The target is [ribosomal protein bS18]-alanine N-acetyltransferase from Clostridia.

Target sequence: MMIRPMQESDLSTILEIEHACFPAPWAPQSFVSELRDNEYARYFCLEHEGNIIGYMGLWFILEEGHITNVAIAPGYQGMGGGEFLMRSVIDLMVKEGMERMTLEVRASNVSAQRLYERLGFATAGVRKGYYSDNREDALIMWLDIGKE

Starting antibody Fv, with heavy (HC) and light (LC) chains each numbered sequentially: VH: EVQLQQSGPELVQPGASVKISCKTSGYTLTFFSMHWVKQSHGKSLEWIGGIKEYNGETSYKQSFKDKATLTVDKSSSTAYMELNSLTSEDSAVYYCATAQFKYWGQGTLVTVSA VL: DILLTQSPAILSVSPGERVSFSCRASQSIDIDLHWFQQRINGSPRLLIEYASISVSGIPSRFSGSGSGTDFTLTINSVESEDIADYYCQQLESASTTFGSGTKLEIK

Structure prediction before any mutation:
């Protein structure tokens, strides 16, 4: 497995992942806007055997990484790809000066919370009724990057 | 490189059925949807339906719901389209396409004898 | 269904000329519009995805522009190998649709 920056030429595969993973996938315009117009955006593809099987995005603002999404295609979940992708992106962003990273996760999504905890994230707050589909609470999790 | 290889041309009688295959080679990406498209001679392209290869979930254009049946065999990386109750209006070239229509098969000519 | 209207039906130009193909959608499709080339006896070939993104391996003389309802495919300097039919496709809805096509002829 390896990671690389997302490019506009990847969009057909990324949209296949979106349609396979989410009932309300991002529109192509959203990805194009992030890649072309958002100077803070950092988007990465996860490759396995030469194929894109996942992606991750964040906004890098000052010393903070704000995760926008992490997705692994069906059929490739449970292979440690999500952990590999996040560890690889964290390592890369630390080299660019990232000191902290944050994300939102559904309170009901215990398996994702456990993964984030293994990566060093800790719950720092709750946003009540954050998710518009079912008004579920979000856990706000932060990763503080250890310094030498 | 992704390549889509379709089965060869079919000459069939009215009322018969035909089953067209589309085999994916190169990279095998099981989360892609496979789509089928009809092109009558000298006319534009018409979407028939699509199938998610990893779970077999289908969607159809309304006019094809009773005409076409889409299936997949994941073990052979092969998608199928069956057309039933053929008439002369079904005579066309049929394409498979995947990756948001980036990759296309070579087409399968179906001729329904009058 | 979202209707795509392509105009004109036939473009006849000389080699080296700039040519533009028009595609209009019956409702906004943002940038969810692909352009295809189809040569005689050939499969559709994707030229431009999502209105303006060039596909790898496509000659640089092909470009796309537009968003919403009005879209343009441009060939900056037409070559004899560009003789083909050209189609637009919208992918905004689950029931994707294609335009009627524009035939490019070289004088």
């Amino acid at each position: 497995m390896m990671i690389r920056p997302m490019q506009e030429s990847d969009l057909s595969t990324i949209l296949e992942i979106e349609h396979a993973c989410f009932p309300a996938p991002w529109a192509p315009q959203s990805f194009v806007s992030e890649l072309r117009d958002n100077e803070y955006a950092r988007y990465f593809c996860l490759e396995h055997e030469g194929n894109i099987i996942g992606y991750m995005g964040l906004w890098f603002i000052l010393e903070e990484g704000h995760i926008t999404n992490v997705a692994i295609a069906p059929g490739y979940q449970g292979m440690g790809g999500g952990e590999f992708l996040m560890r690889s992106v964290i390592d890369l962003m630390v080299k660019e000066g990232m000191e902290r990273m944050t994300l939102e996760v559904r309170a009901s999504n215990v398996s994702a919370q456990r993964l984030y905890e293994r990566l060093g994230f800790a719950t720092a707050g709750v946003r009540k009724g954050y998710y518009s589909d079912n008004r579920e609470d979000a856990l706000i999790m932060w990763l503080d990057i250890g310094k030498e | 490189e992704v390549q889509l290889q379709q089965s060869g041309p079919e000459l069939v009688q009215p009322g018969a059925s035909v089953k067209i295959s589309c085999k994916t080679s190169g990279y095998t990406l099981t989360f892609f949807s496979m789509h089928w498209v009809k092109q009558s001679h000298g006319k534009s392209l018409e979407w028939i339906g699509g199938i998610k290869e990893y779970n077999g979930e289908t969607s159809y254009k309304q006019s094809f719901k009773d005409k076409a049946t889409l299936t997949v065999d994941k073990s052979s990386s092969t998608a199928y389209m069956e057309l039933n109750s053929l008439t002369s209006e079904d005579s066309a070239v049929y394409y498979c396409a995947t990756a948001q229509f980036k990759y296309w098969g070579q087409g399968t000519l179906v001729t329904v004898s009058a | 269904d979202i209707l795509l209207t392509q105009s004109p039906a036939i473009l006849s130009v000389s080699p080296g000329e700039r040519v533009s193909f028009s595609c209009r959608a019956s409702q906004s499709i943002d940038i969810d519009l692909h352009w295809f080339q189809q040569r005689i006896n050939g499969s559709p070939r994707l030229l431009i995805e999502y209105a303006s993104i060039s596909v790898s391996g496509i000659p640089s003389r092909f470009s796309g522009s537009g968003s919403g309802t009005d879209f343009t495919l441009t060939i900056n300097s037409v070559e004899s190998e560009d003789i083909a039919d050209y189609y637009c496709q919208q992918l905004e809805s689950a029931s994707t649709t294609f335009g009627s096509g524009t035939k490019l002829e070289i004088k």

All structures and binding effects described here are computational predictions, not measurements.

## HC T30F + F32R

HC T30F + F32R, both in CDR-H1, greatly reduced predicted binding. HC T30 had only grazed target P74, whereas HC F32 had rested against the helical target residues T13 and E16. The variant could not be placed reliably on the target, so either the added bulk or the exchange of a ring for a charge may have been responsible.

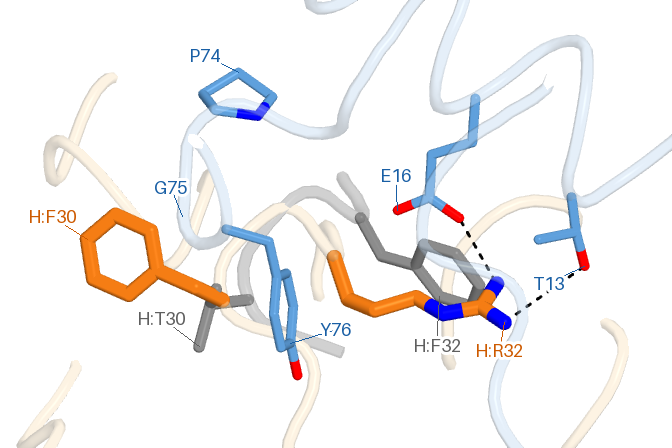
HC T30F + F32R with target T13, E16, P74 and Y76, showing old side chains in gray, new ones in orange and target residues in blue. Only one of the repeated predictions is pictured each time, with dashes for its possible hydrogen bonds; the discussion ignores those that don't recur across predictions.

## HC K52L + K102Q

HC K52L + K102Q was predicted to be strongly deleterious. HC K52 in CDR-H2 had brushed target H19, and HC K102 in CDR-H3 had hydrogen-bonded to target S12. No dependable binding mode emerged. Removing two positive charges near an acidic helix might explain this, but the substitutions were not tested separately.

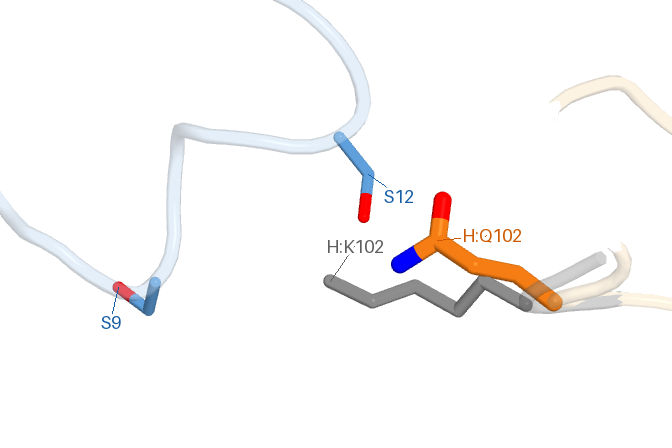
HC K102Q with target S9 and S12.

## LC D32S

Predicted affinity increased with LC D32S in CDR-L1. The aspartate had lain against target P28, while the serine only skimmed P28 and Q29, and framework residue LC E49 gained a hydrogen bond to target S12. Taking a carboxylate away from a nonpolar proline ring plausibly lowered the cost of desolvation. This variant became the running best.

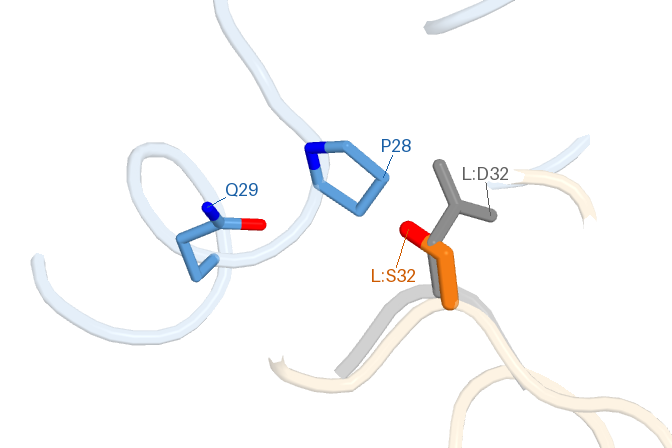
LC D32S with target P28 and Q29.

## HC L29F

With HC L29F, predicted binding fell sharply. The leucine had contacted target N51, but the phenylalanine found no stable partner. Its CDR-H1 neighbors shifted too: HC Y27 lost target N51, HC F31 lost target E16 and HC F32 lost target T13. New contacts from HC T28 to target Y76 and HC F31 to target I53 did not compensate. The ring probably displaced the loop.

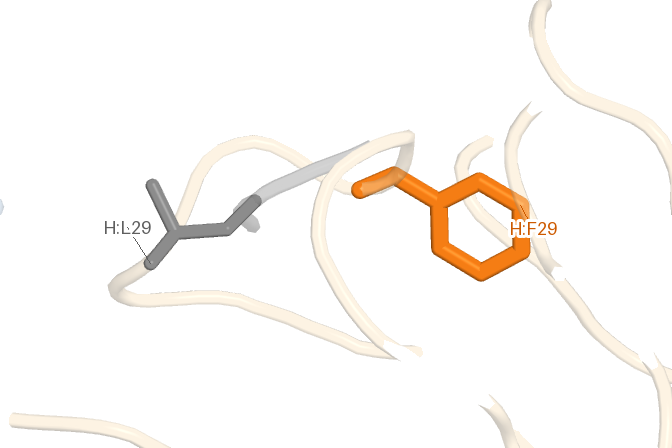
HC L29F, with the old binder superimposed on the new pose and no target residue near enough to draw.

## LC Y50W

LC Y50W in CDR-L2 was predicted to be beneficial. Like the tyrosine, the tryptophan sat against target L11, L15 and P28, and it added a hydrogen bond to target S12. An indole seems well suited here, offering a broad face to the hydrophobic patch and an NH to the neighboring serine. It joined LC D32S in the running best.

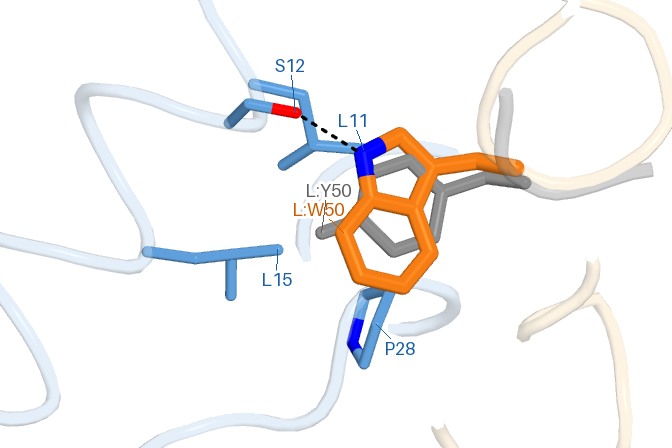
LC Y50W with target L11, S12, L15 and P28.

## HC Q100M + LC S52D

HC Q100M + LC S52D improved predicted binding. In CDR-H3, the methionine gave up the glutamine's side-chain hydrogen bond to target E16 but kept the backbone bond, still lay along target S12, L15 and E16, and reached H19. In CDR-L2, the aspartate turned a hydrogen bond with target R36 into a salt bridge. HC L29 meanwhile lost target N51. Either the wider nonpolar contact or the charge pair could account for the gain, and both substitutions were carried forward.

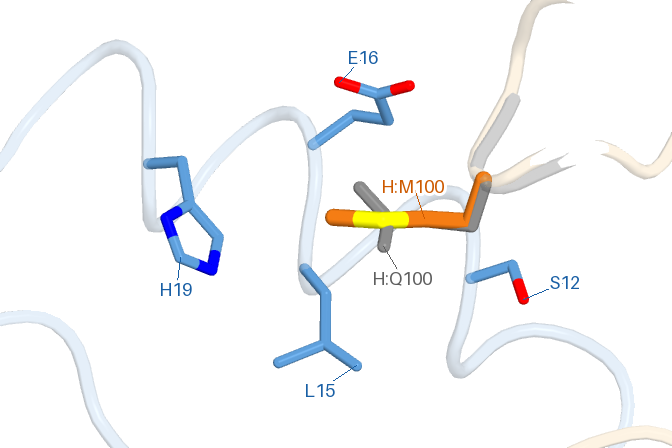
HC Q100M with target S12, L15, E16 and H19.

## HC F31H + LC I53L

Predicted affinity decreased with HC F31H + LC I53L. HC F31 had nestled among target E16, I17, A73 and Y76, where a helix meets a loop, and the histidine retained only I17 and A73. The leucine in CDR-L2 kept target E8 and added L11. The smaller, more polar histidine is the likelier cause, though the pairing leaves that unproven.

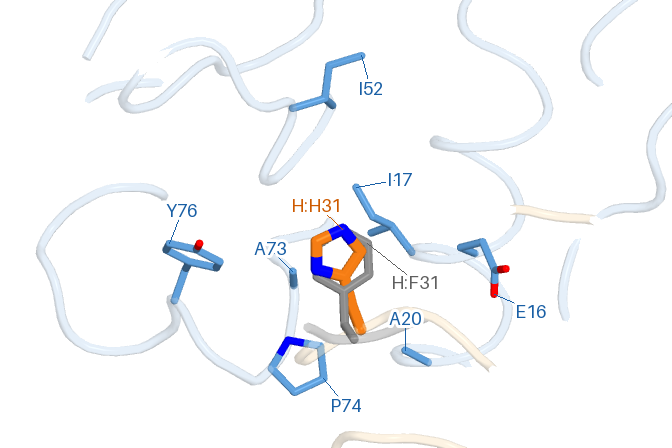
HC F31H with target E16, I17, A73 and Y76.

## HC F31Y

HC F31Y was predicted to be neutral. The tyrosine preserved the phenylalanine's contacts, added target T13 and hydrogen-bonded to the backbone of target I52, while HC L29 regained target N51. The new bond may only have repaid the cost of burying a hydroxyl. The running best kept phenylalanine.

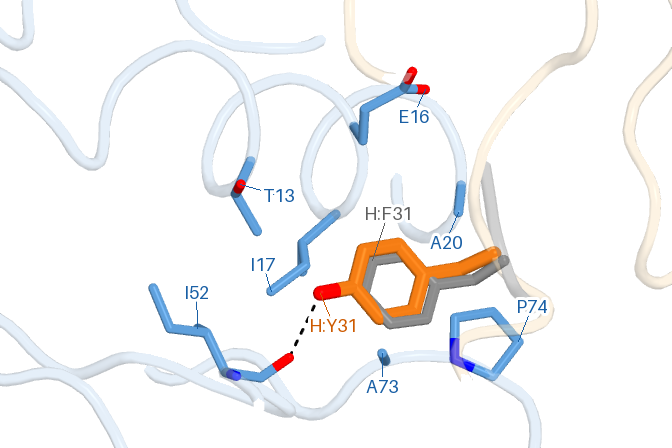
HC F31Y with target T13, E16, I17, I52 and A73.

## HC E53Q

Predicted binding was essentially unchanged by HC E53Q in CDR-H2. Neither side chain made a lasting contact with the target, so the charge here appears to matter little. The substitution was not retained.

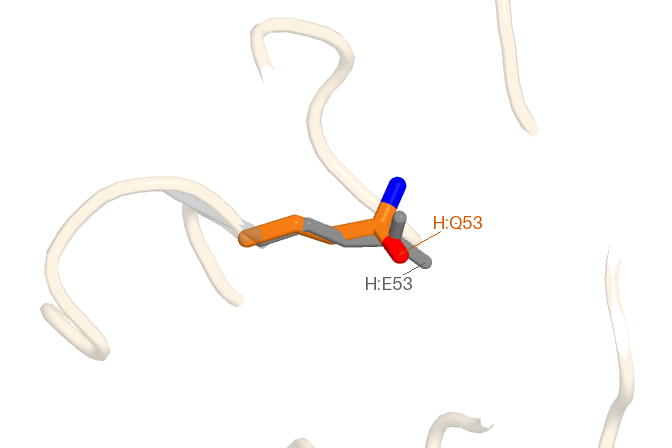
HC E53Q, with no target residue near enough to draw.

## HC A99P

HC A99P in CDR-H3 was predicted to be deleterious. The alanine's backbone had hydrogen-bonded to target E16, and proline, which has no amide hydrogen, merely leaned against that residue. HC M100 also lost its backbone bond to target E16 and its contact with H19, and HC F31 lost touch with target E16. Proline probably disrupted the main-chain arrangement that holds this glutamate.

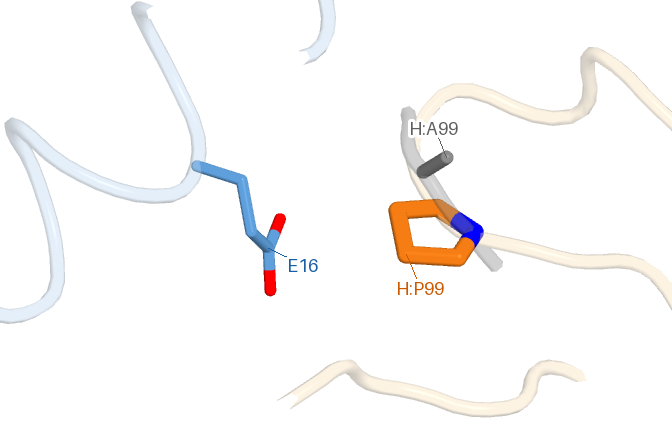
HC A99P with target E16.

## LC I31Y

A large decrease in predicted affinity followed LC I31Y in CDR-L1. The isoleucine had fitted against target P28, Q29 and V32, but the tyrosine kept only Q29, and renewed contact between HC L29 and target N51 did not make up for it. A compact aliphatic side chain apparently matches this helical surface better than a long, flat one.

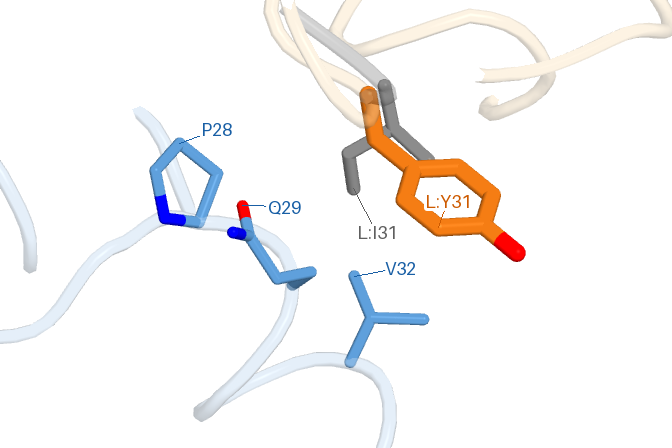
LC I31Y with target P28, Q29 and V32.

## HC F31Y + S33K

HC F31Y + S33K left predicted binding about the same. The tyrosine again reached target T13 and the I52 backbone, while HC M100 slipped away from target H19. The lysine in CDR-H1 kept the serine's backbone hydrogen bond to target E16 but formed no salt bridge. Since HC F31Y alone had been neutral, the lysine seems to have added little, and neither was kept.

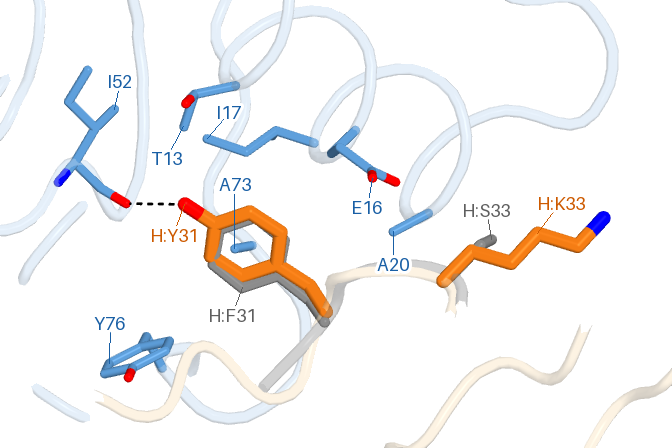
HC F31Y + S33K with target T13, E16, I17, I52, A73 and Y76.

## HC S33N

HC S33N was predicted to be neutral, leaving the running best in place. The backbone bond to target E16 survived, and HC T28 gained a hydrogen bond to target Y76 without evident benefit. Serine, lysine and asparagine behaved alike, suggesting that this position works through its main chain.

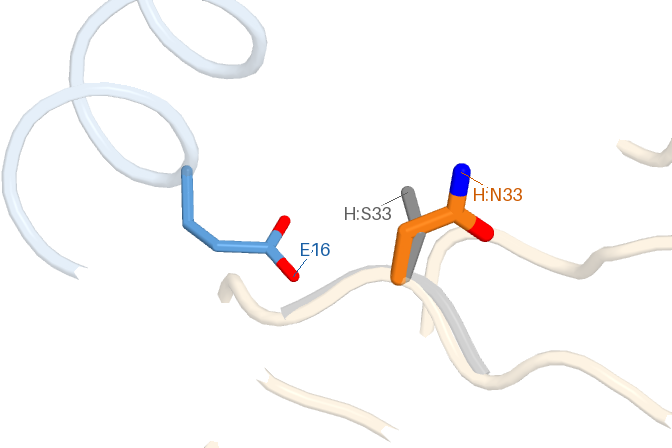
HC S33N with target E16.

## HC G26E + Y27Q

HC G26E + Y27Q had no appreciable effect on predicted affinity and was not adopted. At the start of CDR-H1, the glycine backbone had hydrogen-bonded to target N51 and the tyrosine had rested against it. The glutamate now only grazed N51, and the glutamine brushed target E49 and Y76. These contacts with the target's strand therefore seem dispensable.

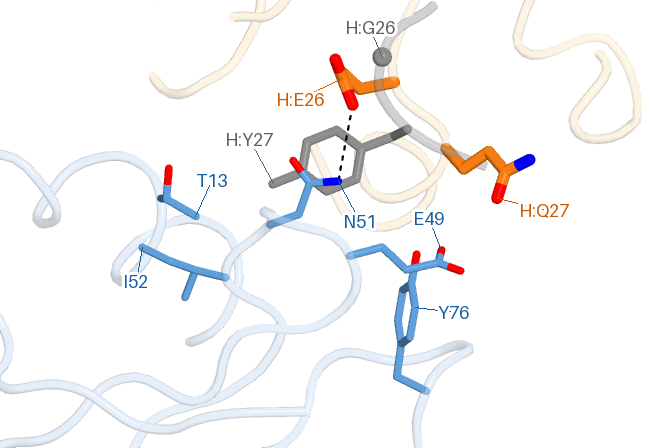
HC G26E + Y27Q with target E49, N51 and Y76.

## HC Y27F

Predicted binding stayed level with HC Y27F, so the tyrosine remained. Contact with target N51 became marginal, HC L29 picked up that residue, and HC M100 lost target H19. The tyrosine's hydroxyl appears to contribute little.

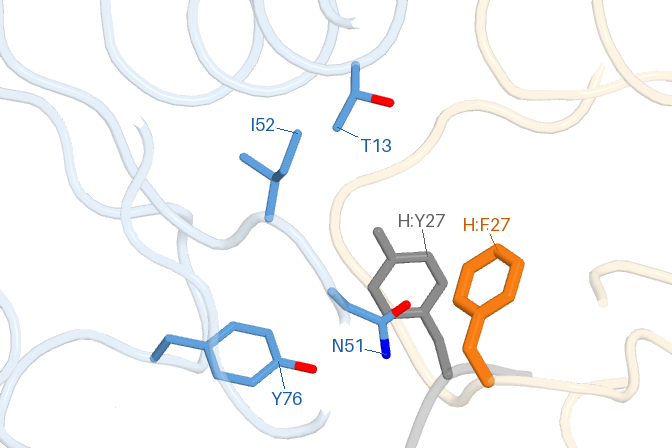
HC Y27F with target T13, N51, I52 and Y76.

## LC D30N

LC D30N in CDR-L1 was predicted to be neutral and was not carried forward. The asparagine stayed against target Q29 but lost the aspartate's hydrogen bond to it, while HC L29 again met target N51. Water may compete well enough for such a bond that losing it costs little.

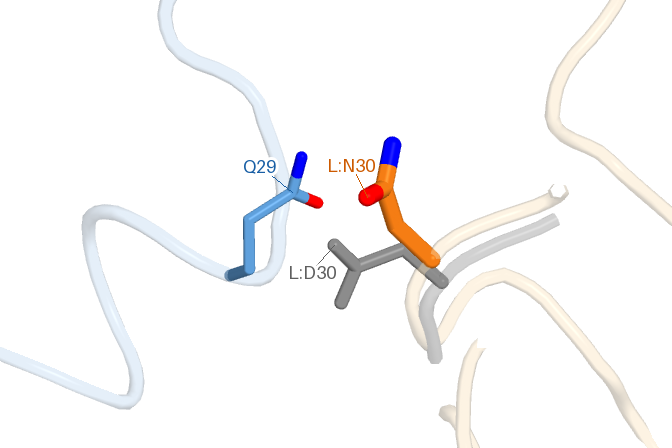
LC D30N with target Q29.

## HC L29M

With HC L29M, predicted affinity held steady, and the running best stood. The leucine had no persistent target contact at this stage, whereas the methionine reached target N51. Because that contact came and went without a consistent effect, the penalty for HC L29F more likely reflected a rigid ring distorting the loop, which a flexible methionine could avoid.

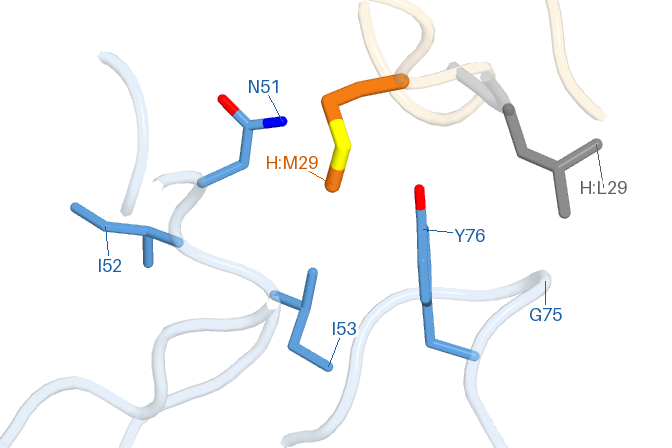
HC L29M with target N51, I52, I53 and Y76.

## The final design

The best design carried HC Q100M + LC D32S + LC Y50W + LC S52D. Its predicted binding was greatly improved over the start, and its interface was modelled with confidence.

Final sequence: VH: EVQLQQSGPELVQPGASVKISCKTSGYTLTFFSMHWVKQSHGKSLEWIGGIKEYNGETSYKQSFKDKATLTVDKSSSTAYMELNSLTSEDSAVYYCATAMFKYWGQGTLVTVSA VL: DILLTQSPAILSVSPGERVSFSCRASQSIDISLHWFQQRINGSPRLLIEWADISVSGIPSRFSGSGSGTDFTLTINSVESEDIADYYCQQLESASTTFGSGTKLEIK

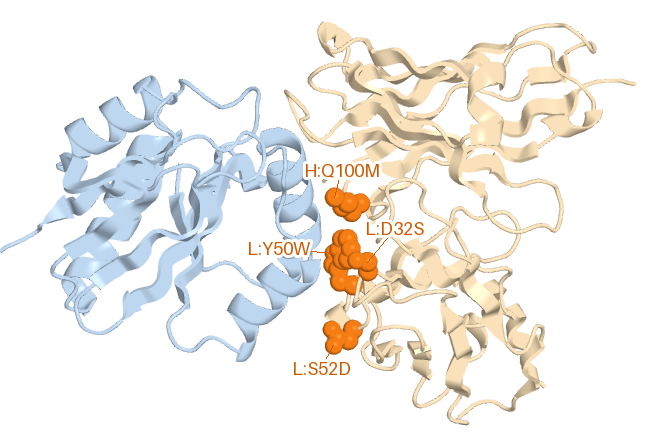
The whole final complex, with the target in pale blue, the binder in pale orange and side chains that differ from the start as orange spheres.

## What this target wants

The predictions favor a binder that grips target E16 through the backbones of HC S33, A99 and M100 and covers the surrounding helices with well-fitted nonpolar side chains. They favor phenylalanine or tyrosine at HC 31 against target I17, A73 and Y76, tryptophan at LC 50 across target L11, S12, L15 and P28, and isoleucine at LC 31 against target P28, Q29 and V32. At LC 32, a small neutral residue is preferred to aspartate. Methionine at HC 100 and an aspartate at LC 52 facing target R36 are favored as a pair.

The models argue against proline at HC 99 and aromatic rings at HC 29 or LC 31. HC T30, F32, K52 and K102 are safest left alone, although the evidence comes only from paired substitutions, as it does against histidine at HC 31. HC 26, 27, 33 and 53 and LC 30 tolerated the changes tried, and extra contacts around target N51 brought no predicted gain.